Fitting a nanobody to a LysR family regulator

A helical surface that mixes charged and greasy side chains poses a chemical problem: a binder must cover the nonpolar patches without stranding the nearby charges away from water. Such is the site on our target, a helix-turn-helix regulatory protein of the LysR family from Aquisalimonas, or possibly one domain of it. All structures and outcomes here come from computation, not measurement.

The target sequence: MTSLAHPQQGQPTPLPARLPNMQALRAFEAAARSGSFTRAAEELYLTQSAVTYQIRNLEDYLGTSLFQRLHRGIRLTNAGRAVYNDISRGLALIGESLTSVSGAPGATRAISRRMEDAPDPPSA

The starting nanobody: QVQLVESGGGLVQAGGSLRLSCAASGYSFVISAMGWFRQAPGKEREGVAAMRWRDGSTLYADSVKGRFTISRDKGKNTVYLQMDSLKPEDTATYYCAALVITASFRGTVHWGQGTQVTVSS

The two are predicted to dock like this:
Amino acid sequence: MTSLAHPQQGQPTPLPARLPNMQALRAFEAAARSGSFTRAAEELYLTQSAVTYQIRNLEDYLGTSLFQRLHRGIRLTNAGRAVYNDISRGLALIGESLTSVSGAPGATRAISRRMEDAPDPPSA
Amino acid sequence: QVQLVESGGGLVQAGGSLRLSCAASGYSFVISAMGWFRQAPGKEREGVAAMRWRDGSTLYADSVKGRFTISRDKGKNTVYLQMDSLKPEDTATYYCAALVITASFRGTVHWGQGTQVTVSS
Repeated sequence: MTSLAHPQQGQPTPLPARLPNMQALRAFEAAARSGSFTRAAEELYLTQSAVTYQIRNLEDYLGTSLFQRLHRGIRLTNAGRAVYNDISRGLALIGESLTSVSGAPGATRAISRRMEDAPDPPSA
Repeated sequence: QVQLVESGGGLVQAGGSLRLSCAASGYSFVISAMGWFRQAPGKEREGVAAMRWRDGSTLYADSVKGRFTISRDKGKNTVYLQMDSLKPEDTATYYCAALVITASFRGTVHWGQGTQVTVSS
């Protein structure tokens, strides 16, 4: 019988004090969303080898693989799926924050105009 | 993936009130703005009210100022349109729209399917 109050059992390992660089997180997100290291590289203005390097750095940091190879392309592992939404949302939050401080007076009017000019919704 | 679901439309007598709701659901996005648009048959879509999500600032079409109020519940990613003193001219399909920011730092606009508001004289 294992002892009661095994606080380490089932507990996640704390992350190292250092964080991965932003480019590693961006490479992961772009590759996951597009299903392709090549497309991620194009989007990020990097070479495919630079994308691969960034993703390997992130996987080394986490101690697990985030992608598996398919016949054509890639897809997330269980670990990759477990972090994708939070990483993606975190990057989106950073992006919205940076955009918000670059806004001029009348930002709400500009946003309303952008929504008005968007393509019509598909008919149901 | 962002989905917008409107509710609250219906038939109402002139002078009456309706409250529209629109909930945004999904993952991997941050709302930058939400708003309401309407389109009557034979007319172009027009903006009714919009709200910047970060600070809650609002913008209204002149034709609805003082009668319509946009509000939100940030915790539910939901925007509302309180429509008071309704006129037959307010009859239209009302659409919710959201401008969201994704991980690519791009803004995209998403639309609901629309809800009908009919104001009888």

Numbering runs sequentially along each chain, not by an antibody scheme. The binder's recognition loops are CDR1, CDR2 and CDR3. Each round makes swaps in the best binder so far, called the baseline.

Round 1 makes Ser28→Asp/Val30→Ile/Asp55→Ser/Thr102→Ser. In CDR1, Ser28 hydrogen-bonds to target Asn85, while Val30 rests against target Ala92, Leu93 and Glu96. The other two contribute little contact. Predicted binding moves downward, and the baseline stays. The variant has no reliable placement on the target, so contacts cannot explain the loss.

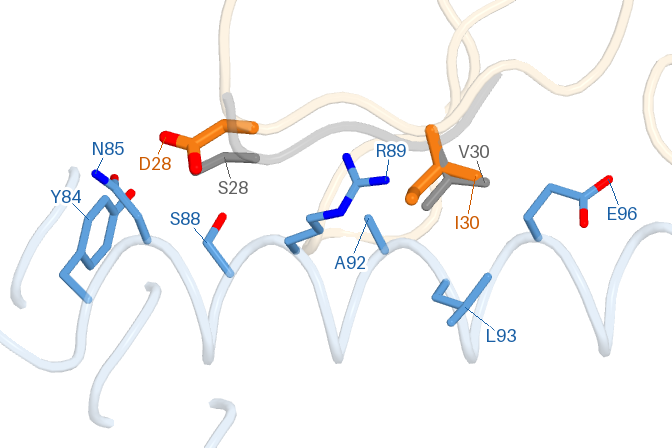
Val30→Ile and Ser28→Asp near target Asn85, Ala92 and Leu93, with old side chains gray, new ones orange and target residues blue. Only one of the repeated predictions is pictured each time, with dashes for its possible hydrogen bonds; only those that persist from model to model count as bonds in the text.

Round 2 tries Phe29→Trp/Arg52→Gln/Arg54→Tyr/Ile101→Asn. The backbone of Phe29 bonds to target Arg89. Both CDR2 arginines hydrogen-bond to target Ser100, and Arg54 forms a salt bridge with target Glu96, which Ile101 also touches. The computed strength of binding shrinks sharply. No dependable complex emerges; removing positive charge beside a glutamate is one possible cause.

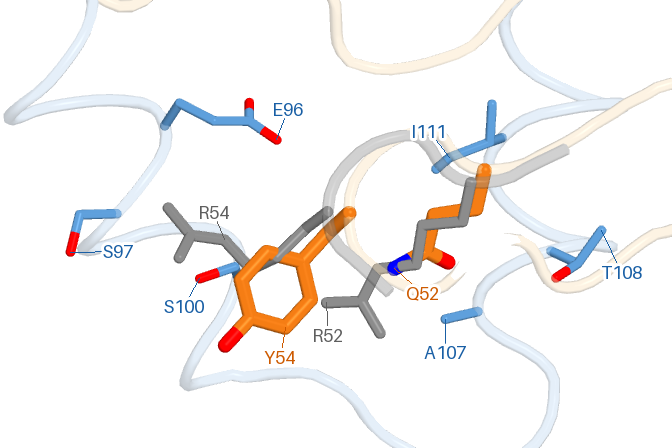
Arg52→Gln and Arg54→Tyr with target Glu96, Ser100 and Ile111.

Round 3 makes Ser28→Thr/Ser32→Ile in CDR1. Ser28 has its bond to target Asn85, and Ser32 only grazes target Glu96 and Ile111. The modelled hold on the target is firmer, and this becomes the baseline. Thr28 now lies against target Asn85 and Ser88, and Ile32 against target Ile111. Added nonpolar contact plausibly helps, though the credit belongs to the pair.

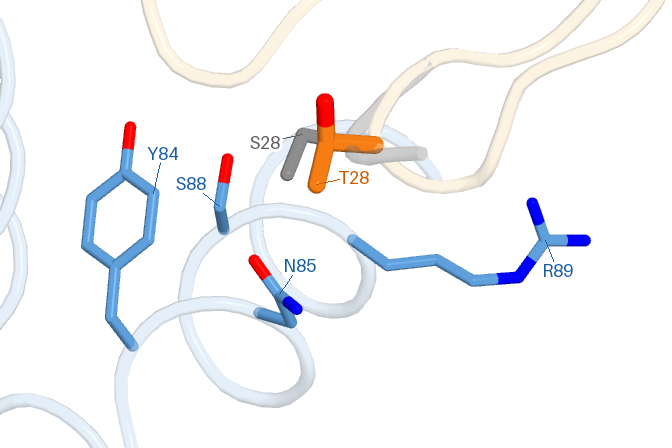
Ser28→Thr with target Asn85 and Ser88.

Round 4 tests Gly35→Ser/Arg52→Tyr/Ser57→Tyr/Val109→Thr. Arg52 bonds to the backbone of target Ser100 and touches target Ile111, while Ser57 bonds to target Thr108. Val109 covers target Met115 and Ala118, and Gly35 skims that methionine. The variant is predicted to bind worse. Ser35 reaches Met115, but Thr109 lets go of it, and neither tyrosine keeps its predecessor's hydrogen bond. Those losses may outweigh the gain.

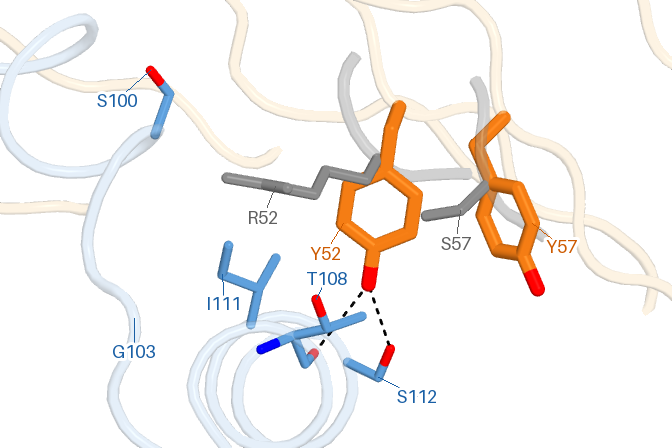
Arg52→Tyr and Ser57→Tyr with target Ser100, Thr108 and Ile111.

Round 5 makes Arg52→Ser/Arg54→Lys/Ala103→Val/Phe105→Ala. The arginines hold target Ser100 and Glu96. In CDR3, Ala103 sits against target Glu29, Ser88 and Leu91, and Phe105 against target Leu91 and Gly95. Per the model, binding moves steeply downward, with no trustworthy pose. Lysine keeps the charge at binder position 54, but that is not enough in a variant that also loses an arginine and an aromatic ring.

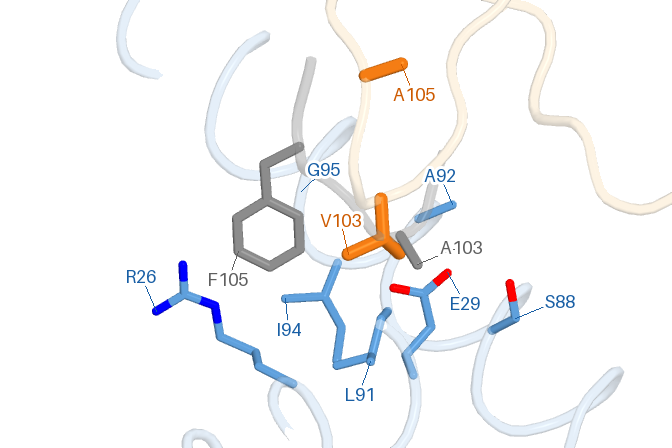
Ala103→Val and Phe105→Ala with target Glu29, Leu91 and Gly95.

Round 6 pairs Ala33→Thr/Arg52→Phe. Both old residues touch target Ile111, and Arg52 also bonds to target Ser100. Predicted binding strength shrinks. Thr33 meets target Met115 instead, and Phe52 meets target Thr108 and Arg109. Binder Ser57, Leu59 and Leu99 each lose a contact too, suggesting that the larger threonine or the rigid ring disturbs the fit along this helix.

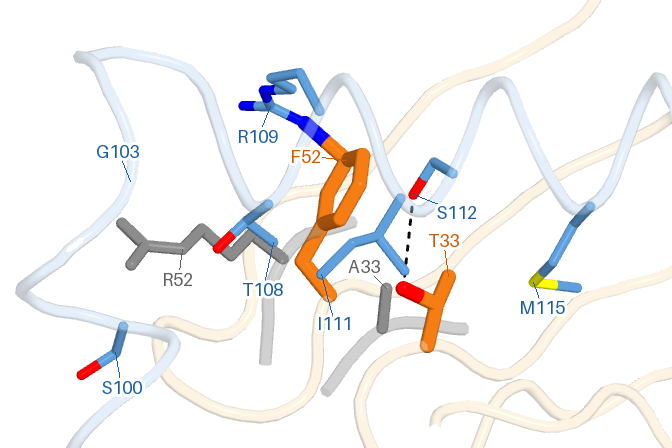
Arg52→Phe and Ala33→Thr with target Thr108, Arg109, Ile111 and Met115.

Round 7 tries Tyr27→Asp/Ser57→Gly/Leu59→Ile/Ala103→Ser. Tyr27 lies along target Asn85 and Arg89 and hydrogen-bonds to target Asp86. Ser57 and Leu59 engage target Thr108 and Arg109, and Ala103 nestles by target Leu91. The computed hold is far looser. With all three loops altered and no credible placement, the cause remains open.

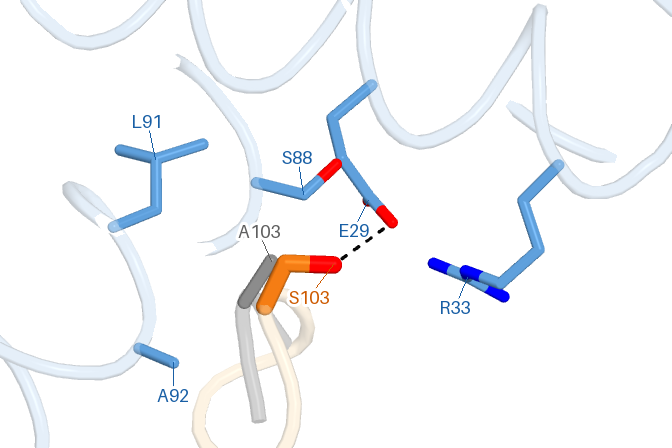
Ala103→Ser with target Glu29, Ser88 and Leu91.

Round 8 makes Leu99→Gly/Ser104→Arg in CDR3. Leu99 leans on target Arg114 and Met115, while Ser104 brushes target Arg26, Arg33 and Glu43. The variant is expected to bind worse. Arg104 gains a salt bridge to Glu43 but also crowds the like-charged Arg33. Glycine gives up the leucine's packing, and several contacts elsewhere vanish. The new ion pair apparently cannot cover these costs.

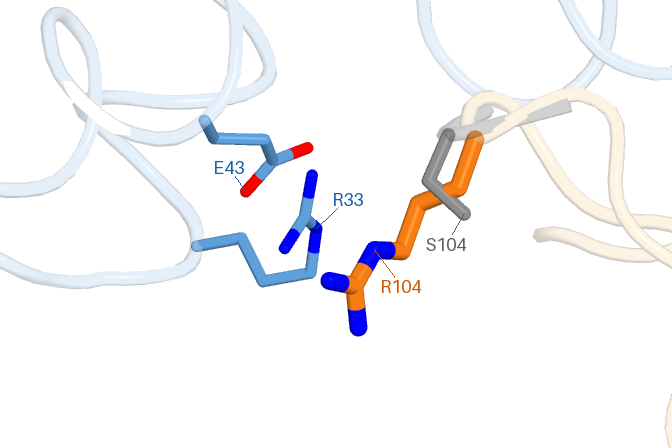
Ser104→Arg with target Arg33 and Glu43.

Round 9 tests Tyr27→Phe/Ser57→Tyr. The old residues hydrogen-bond to target Asp86 and Thr108, respectively. Modelled binding moves far downward, and the complex is too uncertain to read. One swap removes a hydroxyl and the other carries one out on a bulky ring. Tyr57 also lacks a steady partner in round 4, so it may suit this spot poorly.

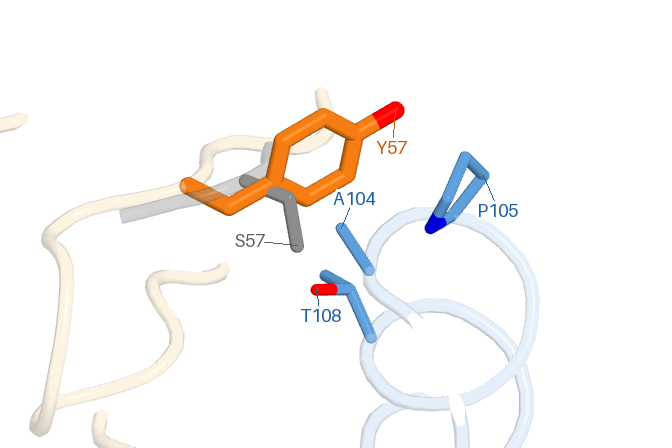
Ser57→Tyr with target Thr108.

Round 10 makes Tyr27→Gln/Phe29→Thr/Val30→Gly/Leu59→Tyr. The three CDR1 residues line the target helix from Asn85 to Glu96, and Leu59 touches target Arg109. Predicted binding strength grows, giving a new baseline.

The contacts rearrange. Gln27 reaches target Arg33 on another helix and bonds to its backbone, Thr29 bonds to target Ser88, and Gly30 makes little contact. Tyr59 spreads over target Thr108, Arg109 and Ser112. Binder Arg52 gains a salt bridge with target Glu96, while Thr28 and Ile32 give up their round 3 contacts. A slimmer CDR1 may allow a different seating, in which Tyr27's old bonds are dispensable.

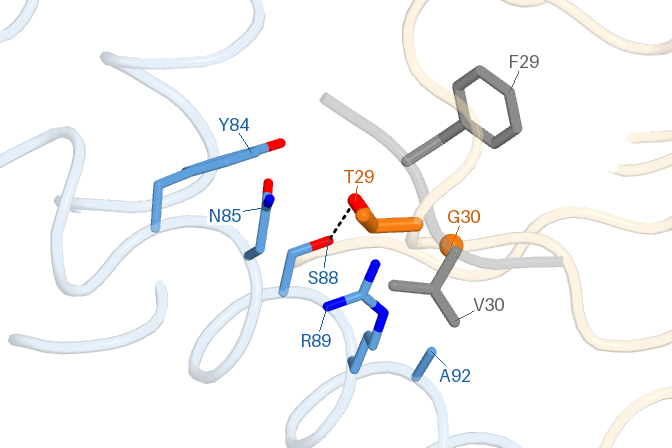
Phe29→Thr and Val30→Gly with target Asn85, Ser88 and Arg89, the old binder laid onto the new pose.

Round 11 pairs Ala98→Phe/Ala103→Ser. Ala98 hardly reaches target Met115. Ala103 now tucks against target Arg26, Glu29 and Ala30, bonding to the first two through its backbone. The modelled hold is looser. Phe98 adds no real contact. Ser103 adds hydrogen bonds but loses Ala30, and binder Phe105 and Arg106 part from target Ile94 and Tyr45. The extra bulk may unsettle CDR3.

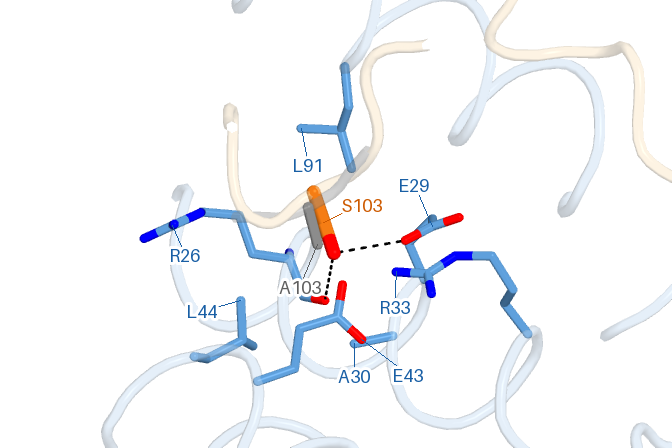
Ala103→Ser with target Arg26, Glu29 and Ala30.

Round 12 tries Thr29→Phe/Thr102→Asn. Thr29 hydrogen-bonds to target Ser88, and Thr102 to target Arg33 and Glu43. The variant is predicted to bind far worse. Both replacements still touch the target, but those bonds disappear, and binder Phe105 loses target Leu98. Well-placed threonine hydroxyls seem to matter in this seating, although their separate shares are unknown.

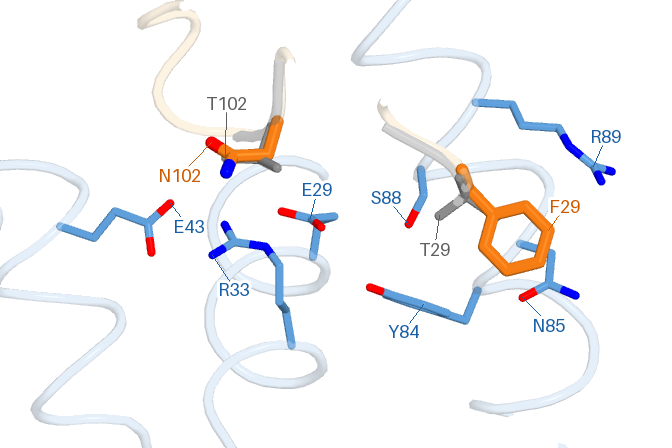
Thr29→Phe and Thr102→Asn with target Arg33, Glu43 and Ser88.

Round 13 makes Met34→Trp/Gly107→Pro. The old residues only skim target Met115 and Arg114, respectively. Per the model, binding moves upward, and both swaps enter the baseline. Pro107 settles against Arg114, while Trp34 still makes little contact. The backbones of binder Thr28, Thr29 and Ile31 now bond to target Arg89. Proline may stiffen CDR3 and tryptophan may brace CDR1 from within, but neither is tested alone.

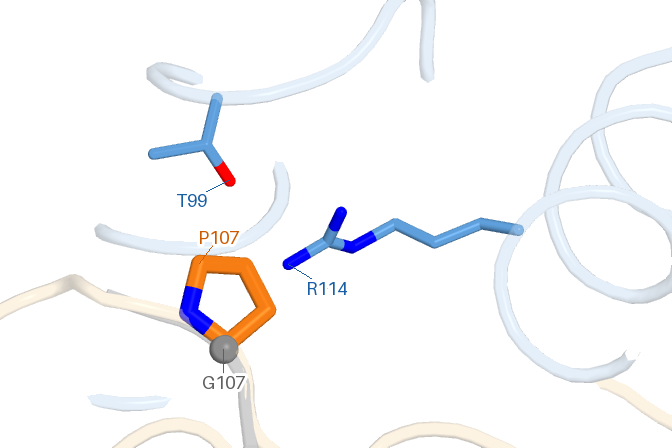
Gly107→Pro with target Arg114.

Round 14 tests Gly35→Asp/Tyr59→Phe/Leu99→Glu/Phe105→Leu. Leu99 touches target Met115, with Gly35 nearby. Tyr59 spans target Thr108, Arg109 and Ser112, and Phe105 covers target Leu91, Ile94, Gly95 and Leu98. Computed binding strength shrinks. Asp35 finds no partner, Glu99 leaves the methionine for target Ala107, Phe59 keeps only Thr108, and Leu105 misses Ile94 and Leu98. Thinner coverage and charge beside a greasy patch are both plausible costs.

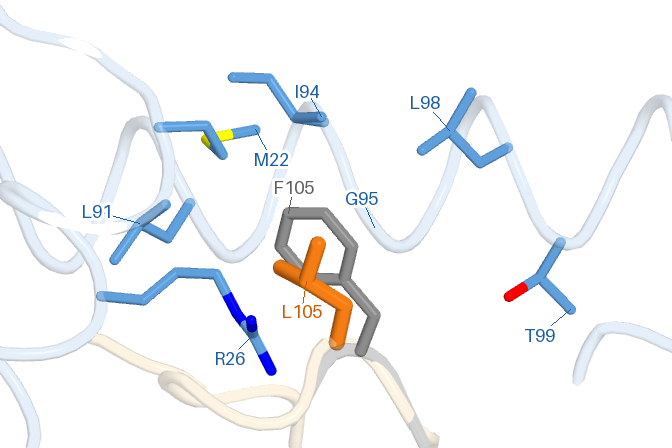
Phe105→Leu with target Leu91, Ile94, Gly95 and Leu98.

Round 15 makes Gly35→Arg/Arg52→Leu/Arg54→Leu/Ala98→Leu. Arg52 pairs with target Glu96 and touches target Ser102 and Ile111. Arg54 now only grazes that region, as Gly35 and Ala98 do target Met115. The predicted hold is much looser, with no reliable pose. The missing salt bridge is one suspect, and crowding by Arg35 or Leu98 is another.

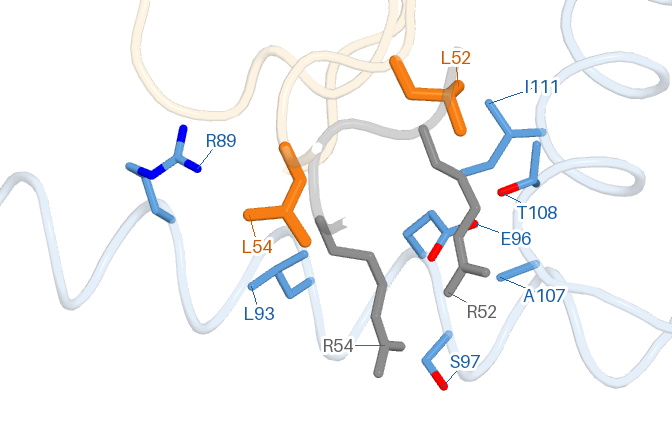
Arg52→Leu and Arg54→Leu with target Glu96 and Ile111.

Round 16 pairs Arg54→Ile/Ile101→Ser. Arg54 hovers near target Leu93 and Glu96, while Ile101 lies across target Ala92, Gly95 and Glu96. The variant is expected to bind far worse. Ile54 picks up Leu93, but Ser101 retains only Ala92. Glycine leaves a hollow on a helix, which isoleucine probably fills better than serine. Losing the arginine's charge may also count.

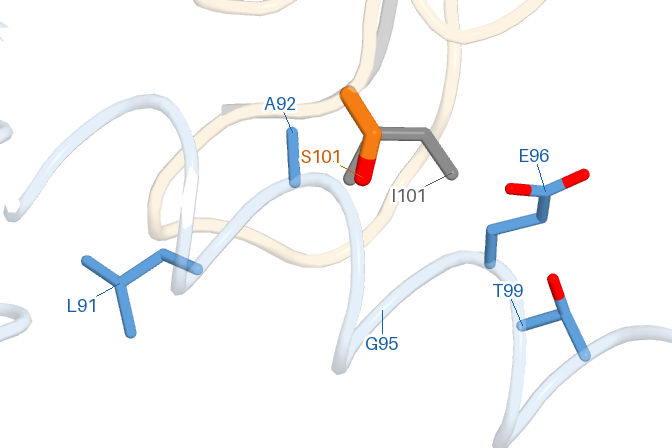
Ile101→Ser with target Ala92, Gly95 and Glu96.

Round 17 tries Trp53→Ala/Arg54→Tyr/Ser104→Glu/Phe105→Gly. Trp53 rests on target Arg89 and Leu93, with Arg54 lightly engaged beside it. Ser104 touches target Glu43, and Phe105 covers the patch around target Ile94. Modelled binding moves sharply downward, and no pose can be trusted. Stripping two large rings and putting an acid beside a glutamate could each contribute.

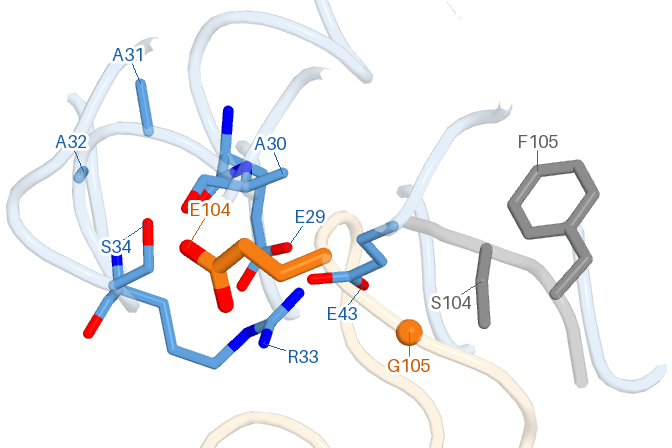
Phe105→Gly and Ser104→Glu with target Arg33 and Glu43, the variant laid onto the earlier design's pose.

Round 18 makes Gly35→Gln/Thr58→Glu. The old residues scarcely meet target Met115 and Thr108, respectively. Predicted binding strength persists about unchanged, and the baseline stays. Gln35 bonds to target Ser112 and touches Met115, but binder Ala50 loses Ser112, and Glu58 remains marginal. The gain and loss may simply cancel.

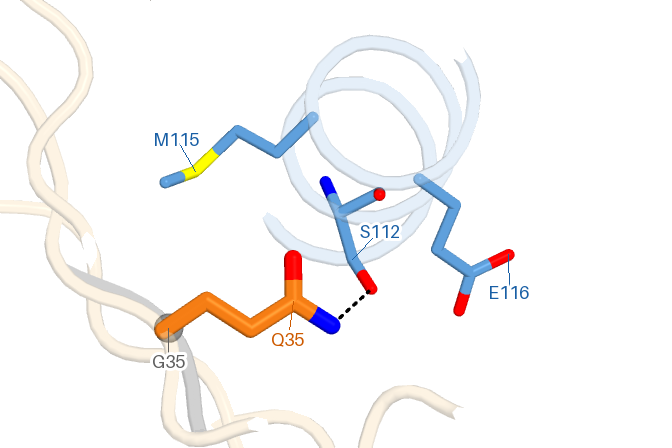
Gly35→Gln with target Ser112 and Met115.

The best design overall is that of round 13, which also carries the swaps of rounds 3 and 10. It is predicted to bind far better than the start, with a confidently modelled interface.

Its sequence: QVQLVESGGGLVQAGGSLRLSCAASGQTTGIIAWGWFRQAPGKEREGVAAMRWRDGSTYYADSVKGRFTISRDKGKNTVYLQMDSLKPEDTATYYCAALVITASFRPTVHWGQGTQVTVSS

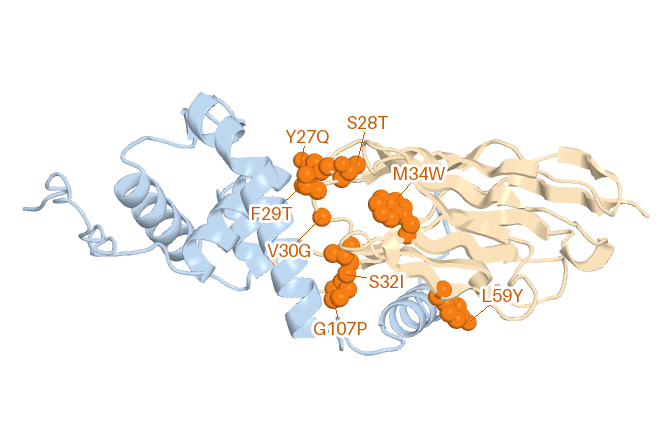
The final complex, with the target pale blue, the binder pale orange and side chains that differ from the start as orange spheres.

Since swaps always come in groups, what this target wants is an inference. The predictions favor nonpolar cover on its helices: a large ring at binder Phe105 over target Leu91, Ile94 and Leu98, and a branched chain at binder Ile101 over target Gly95. Binder Trp53 covers target Leu93, while binder Phe37, Leu99 and Val109 surround target Met115. Binder Tyr59 and Pro107 add contact along the helix bearing that methionine.

Around these patches, the predictions favor precise polar partners. Binder Thr29, Ser57 and Thr102 offer small hydroxyl side chains to target Ser88, Thr108 and the Arg33 and Glu43 pair, respectively. Binder Arg52 answers target Glu96, and a slim CDR1 presents its backbone to target Arg89.

The predictions argue against replacing binder Arg52 or Arg54, enlarging Ser57 or Ala103, shrinking Ile101 or Phe105, or adding charge at binder position 104, where the target presents both signs. A new contact seems worth having only if its neighbors keep theirs.